# Fitting a nanobody to a hydrophobic patch with a charged rim

A surface that mixes exposed hydrocarbon with charged groups poses a double problem. A binder must cover the nonpolar side chains closely while offering partners to any charges it shields from water. The site considered here, on a nucleotidyltransferase domain-containing protein from Thiohalorhabdus denitrificans, was such a surface. All structures were modeled, and every verdict on binding was a prediction from those models, not a measurement.

Target sequence: MVRTIASSPGQPIPERVQEVALLAAAAVREELGPGARVVWFGSWPRGQARPRSDLDLGVERDPAISPGELAKARERLEDLPTLYSVDLVDLGEAGPTLREEVEREGMAL

Starting nanobody: QVQLQESGGGLVQAGGSLRLSCAASGSVFSGNLVGWYRQAPGKQREFVAISHGGVTAYAGSVKGRFTISRDNAKNTVYLQMNSLEPEDTAVYYCNVFVGNEDYWGQGTQVTVSA

Predicted structure:
Amino acid sequence: MVRTIASSPGQPIPERVQEVALLAAAAVREELGPGARVVWFGSWPRGQARPRSDLDLGVERDPAISPGELAKARERLEDLPTLYSVDLVDLGEAGPTLREEVEREGMAL
Amino acid sequence: QVQLQESGGGLVQAGGSLRLSCAASGSVFSGNLVGWYRQAPGKQREFVAISHGGVTAYAGSVKGRFTISRDNAKNTVYLQMNSLEPEDTAVYYCNVFVGNEDYWGQGTQVTVSA
Repeated sequence: MVRTIASSPGQPIPERVQEVALLAAAAVREELGPGARVVWFGSWPRGQARPRSDLDLGVERDPAISPGELAKARERLEDLPTLYSVDLVDLGEAGPTLREEVEREGMAL
Repeated sequence: QVQLQESGGGLVQAGGSLRLSCAASGSVFSGNLVGWYRQAPGKQREFVAISHGGVTAYAGSVKGRFTISRDNAKNTVYLQMNSLEPEDTAVYYCNVFVGNEDYWGQGTQVTVSA
């Protein structure tokens, strides 16, 4: 089960990183629609991030995300403040290893 | 040199509304990350709302009640606060992130009485 930022108070994630994650998720939904499910995974939710680590976001949607839509969402993310890079992965195309990581360690945005 | 000035704070009863304004000394909001933050007595400052390029995000405690907006022609950012609760009592600060630095206003007090 994927947890939320509000349900994970023991995570020592800097507030600015959390703000960027939330803004990035909003940007993804602006491009893909409010039905897109956005999950934060990788080193930050895992508690293993370095101060300059990228943010890894996964997204999934029904109906499936087209390559053009994904490219547009990634372009939108490139326009955000640049202290942190935000990588976007289509979870509908993800293999089992990544899907297990997201299920185990992800934070719903 | 960025200078921000908040206004619009005050005393309001629970359930009421207020609109905060943040005026900038120059054209600094367009293209930059802007936000509202608040600090209650004895607590750390926390984010309330942020915006970049028309995209907005909110703290969970205010989502659905507060709306950030901006008028780039007036170099002004707003925070519309509806359905106010006593827990919203705090000093509210405007912020802009420019050139890898945060710039802050002096803050405006919002007090929500039961």

Numbering runs sequentially along each chain, without an antibody scheme. Residues belong to the nanobody unless assigned to the target.

Initially, I50, V55 and A57 of CDR2 covered the target helix bearing L22, L23, A26 and A27, while framework residues Y37 and F47 met target E19. L33, H52 and F97 lay against the target stretch from D79 to L83, and D102 of CDR3 paired with target R16. Each trial modified the parent, the best design so far, and mutations were carried forward only when the variant scored above it.

## Trial 1: N100S

N100, in CDR3, only grazed target L83. Shortening it to serine left the prediction essentially unchanged. Serine made the same marginal contact, suggesting that the amide had contributed little.

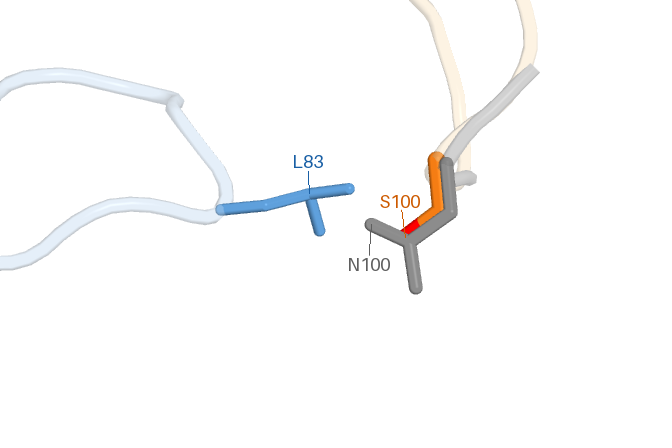
N100S beside target L83, with the old side chain gray, the new one orange and the target blue. Only one of the repeated predictions is pictured each time, with dashes for its possible hydrogen bonds; the text follows the consensus of the predictions, so the two can differ.

## Trial 2: L33Y, G53R and N95I

L33 of CDR1 rested against target P81, while G53 of CDR2 and N95 of CDR3 brushed target R76 and R16, respectively. The predicted effect was strongly negative, and no reliable pose emerged. Added bulk may have crowded the interface, although no single mutation could be blamed.

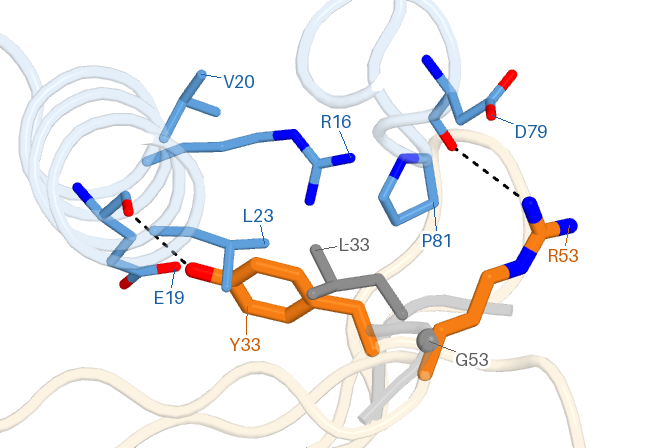
L33Y and G53R with target residues including L23, D79 and P81.

## Trial 3: A57M and F97E

A57 sat against target L22 and L23, and F97 of CDR3 covered target L83. The variant scored far below the parent and could not be placed with confidence. Methionine may have been too long, or glutamate too polar beside a leucine.

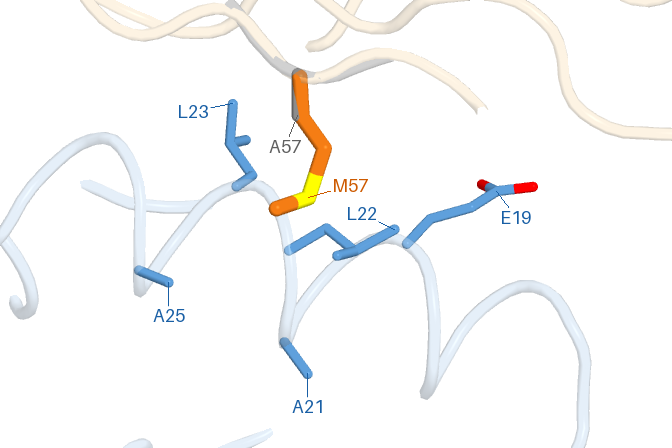
A57M overlaid on the parent's pose, near target L22 and L23.

## Trial 4: I50W, G53Y and N95Y

Aromatic residues replaced I50, which contacted target E19 and L23, and G53 and N95, which skirted target R76 and R16. A large predicted loss followed. The binding geometry became uncertain, perhaps because the rings needed more room than the interface offered.

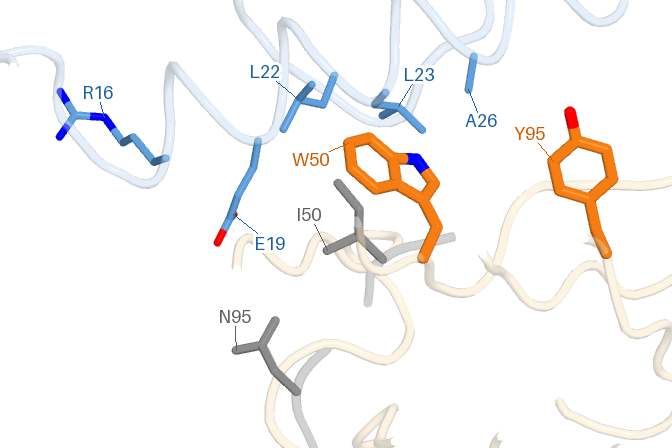
I50W and N95Y with target residues including R16, E19 and L23.

## Trial 5: A57R and D102A

A57 adjoined target L22 and L23, and D102 formed a salt bridge with target R16. This pair came out far behind in the prediction, without a dependable pose. Either placing a bulky charge among leucines or removing the target arginine's partner could have been responsible.

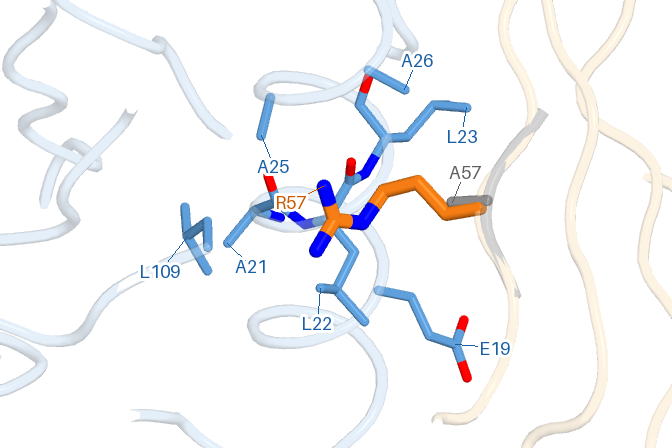
A57R superimposed on the parent's pose, near target E19, L22 and L23.

## Trial 6: F97I and N100E

Both CDR3 residues faced target L83, F97 closely and N100 marginally. The predicted effect was negative. I97 contacted target R16 instead, E100 stayed peripheral, and F47 lost its packing against target L22. The shorter isoleucine probably could not cover the leucine as the ring had, though its effect was not isolated.

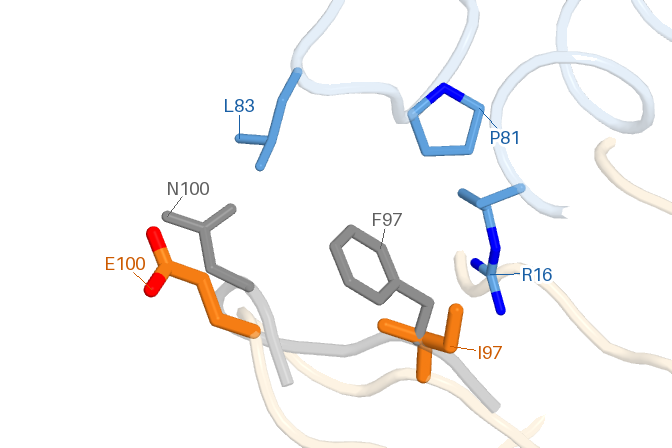
F97I and N100E with target R16, P81 and L83.

## Trial 7: G53R and G54S

Of these adjacent CDR2 glycines, G53 grazed target R76 and G54 had no consistent partner. The result was a predicted gain, and the variant became the parent. S54 hydrogen-bonded to target E30, while R53 still only grazed target R76. The new bond may have helped, as may the stiffening of a glycine-rich loop.

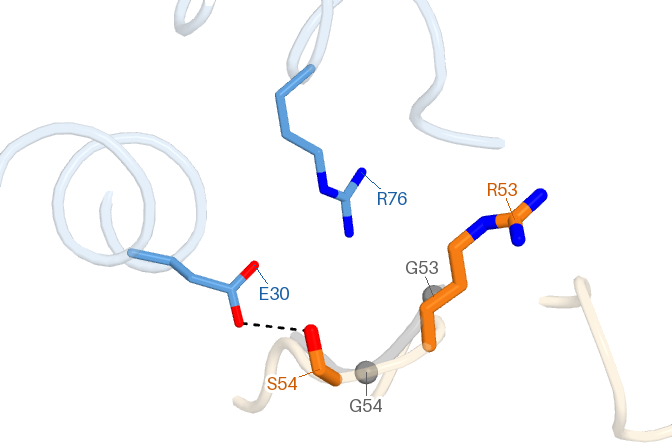
G53R and G54S with target E30 and R76.

## Trial 8: D102W

Tryptophan replaced the aspartate paired with target R16. This mutation alone produced a large predicted loss and left no credible pose. A bulky, neutral indole cannot form a salt bridge, so lost charge and crowding were both plausible causes.

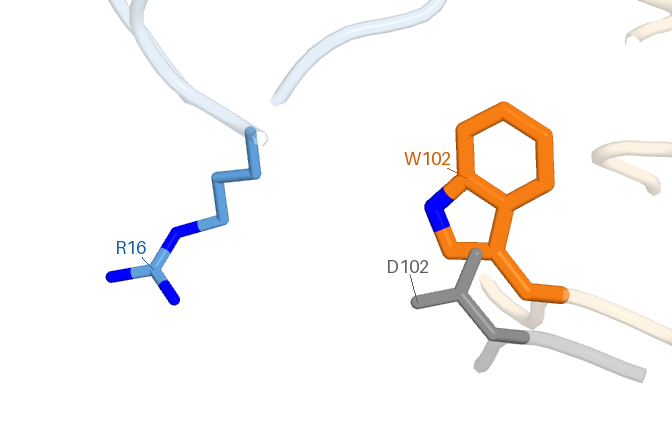
D102W beside target R16.

## Trial 9: G31D

G31 of CDR1 lay at the fringe of the interface, just reaching target P81. The aspartate variant came out ahead in the prediction and was carried forward. Its contact remained equally faint, so direct interactions did not explain the gain.

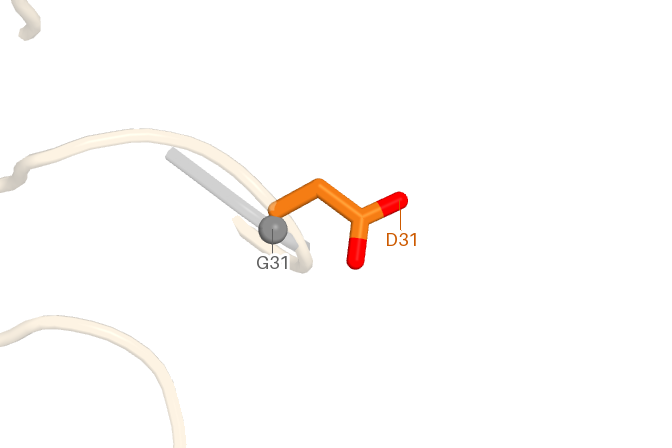
G31D, with no target residue near enough to be drawn.

## Trial 10: S54A and N100H

In this parent, S54 hydrogen-bonded to target E30 and N100 lay firmly against target L83. The variant scored about level and was not kept. Histidine preserved the leucine contact, but alanine gave up the hydrogen bond and F47 parted from target L22. The serine's bond thus appeared dispensable, unless histidine compensated.

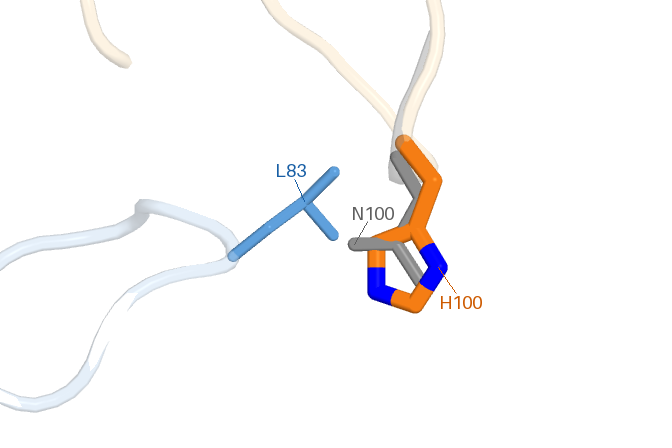
N100H beside target L83.

## Trial 11: N32T and S51L

N32 of CDR1 lightly touched target P81, as S51 of CDR2 did target L23. Together the mutations gave a predicted loss. Neither new residue held a contact, and H52, A57 and F97 lost packing with target D79, L23 and L83, respectively. R53 also approached the similarly charged target R76. Such scattered changes suggested that the loops had shifted.

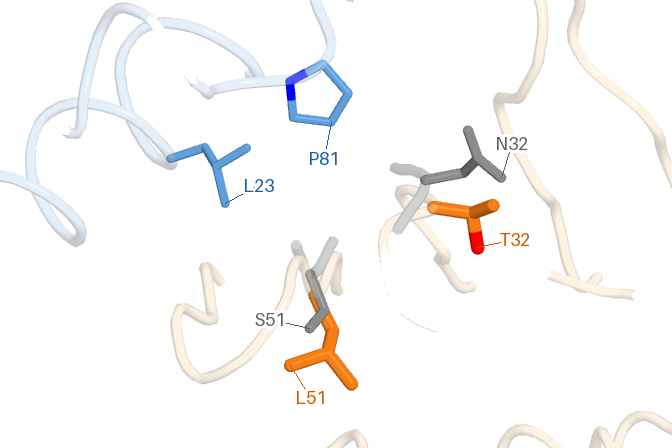
N32T and S51L with target L23 and P81.

## Trial 12: D31G, N32S and H52N

D31 and N32 skimmed target P81, whereas H52 hydrogen-bonded to target R76 and nestled against target D79, L80 and P81. The predicted effect was strongly negative, with no trustworthy pose. Asparagine may have failed to replace the histidine ring, but the variant also reversed the favorable G31D mutation.

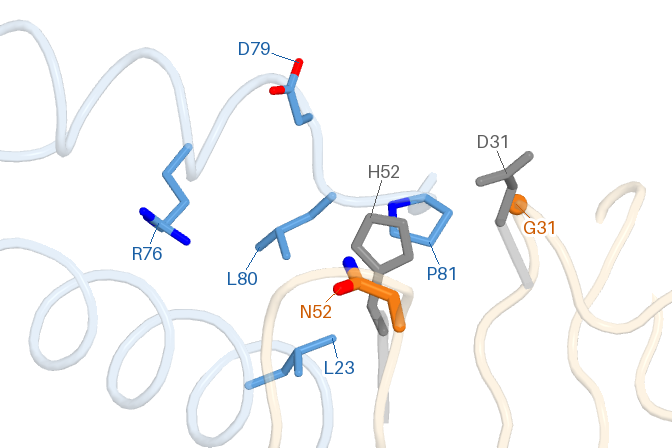
H52N and D31G with target residues including R76, D79 and P81.

## Trial 13: D102L

The salt-bridge partner of target R16 became leucine, which is similarly branched but uncharged. The variant scored far below the parent. L102 scarcely reached the arginine, Y37 lost its hydrogen bond to it, and H52 and N100 lost packing with target D79 and L83. Since leucine is much smaller than tryptophan, missing charge seemed the likelier cause of both predicted losses.

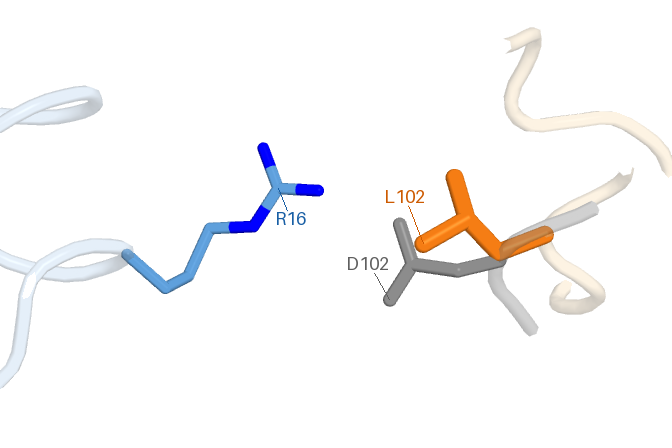
D102L beside target R16.

## Trial 14: V55N, F97W and D102E

V55 covered target L23, A26 and A27, F97 met target L83, and D102 paired with target R16. The combination fell far behind in the prediction and had no well-defined pose. A polar amide on the hydrophobic patch was one possible cause, although the larger ring or longer acid may also have fitted poorly.

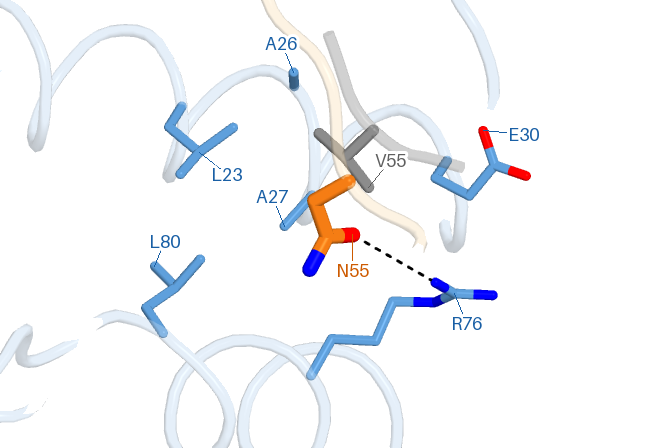
V55N with target residues including L23, A26 and A27.

## Trial 15: T56A, Y58F and N100S

In CDR2, T56 brushed target L23 and A26, and Y58 brushed target L22. N100 rested on target L83. The predicted effect was positive, and all three mutations entered the parent. A56 and F58 remained marginal, and S100 eased away from its leucine. Meanwhile V55 gained packing with target E30, and A57 lost it with target L23. Removing hydroxyls may have let CDR2 settle differently, but the contacts offered no clear explanation.

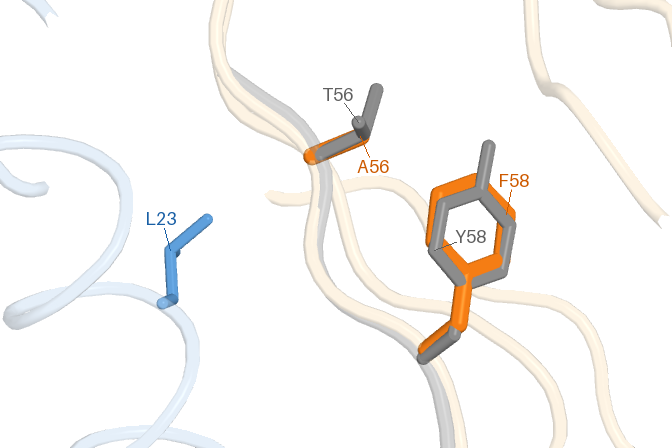
T56A and Y58F with target L23.

## Trial 16: S51V, S54K and A56I

S51 and A56 both grazed target L23, A56 also bordered target A26, and S54 hydrogen-bonded to target E30. The variant came out behind in the prediction. K54 formed a salt bridge with that glutamate, but V51 and I56 added no contacts, and H52 lost packing with target D79. Distortion of the loop may have outweighed the new ion pair.

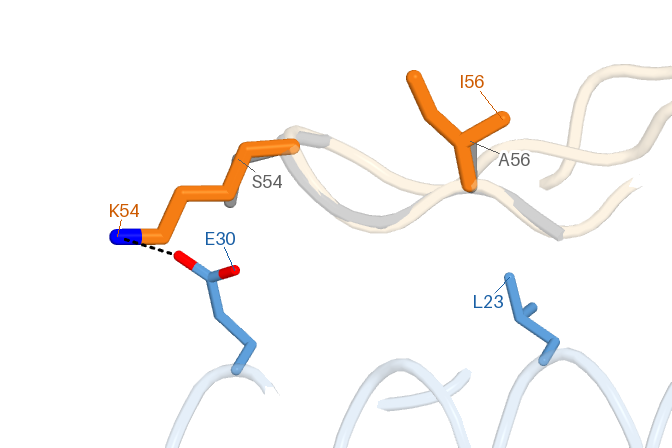
S54K and A56I with target L23 and E30.

## Trial 17: I50F, S54D and D102N

I50 lay against target L23, while S54 and D102 engaged target E30 and R16, respectively. The predicted loss was large, and the pose was unresolved. Each mutation carried a plausible cost: crowding by phenylalanine, repulsion between aspartate and the target glutamate, and loss of the salt bridge with neutral asparagine.

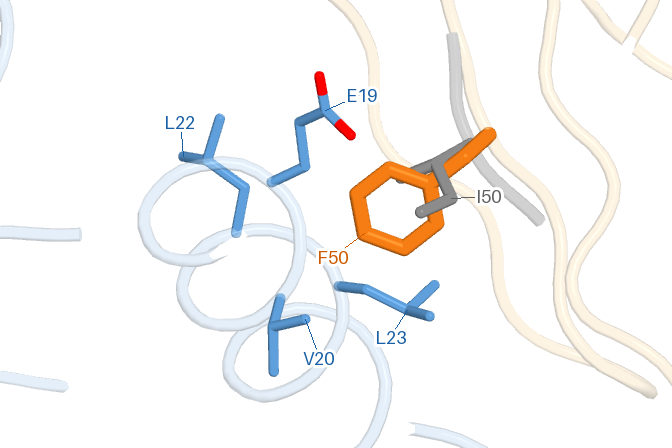
I50F overlaid on the parent's pose, near target E19, L22 and L23.

## What the target asked of a binder

The best design came from trial 15 and scored far above the start, with a confidently modeled interface. It carried G31D, G53R, G54S, T56A, Y58F and N100S.

Final nanobody: QVQLQESGGGLVQAGGSLRLSCAASGSVFSDNLVGWYRQAPGKQREFVAISHRSVAAFAGSVKGRFTISRDNAKNTVYLQMNSLEPEDTAVYYCNVFVGSEDYWGQGTQVTVSA

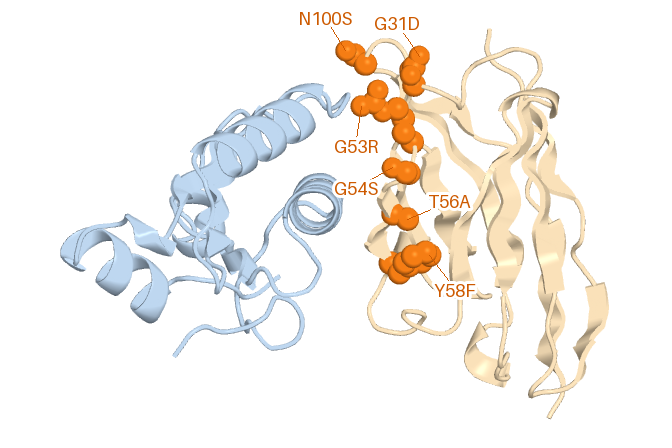
The final complex, with the target pale blue, the nanobody pale orange and side chains that differ from the start as orange spheres.

The predictions favored compact nonpolar residues over the target helix, with I50, V55 and A57 covering its leucines and alanines beside Y37 and F47. Along the neighboring target loop, they favored keeping hydrophobic L33, aromatic F97 and the hydrogen-bonding ring of H52. These preferences rested on modeled contacts and combined mutations, and Y37 and F47 were never varied.

At the charged rim, the clearest preference was for aspartate at position 102, opposite target R16. In the final model, R53 also paired with target D79 and S54 hydrogen-bonded to target E30, though neither was shown to be essential. The predicted gains came mainly from peripheral positions, including the unexplained benefit of D31.

The predictions argued against removing the charge of D102 and, less directly, against enlarging positions 50, 51 and 57 or making positions 55 and 97 polar. Overall, they favored preserving the close-fitting center and its flanking salt bridge while adjusting the edges.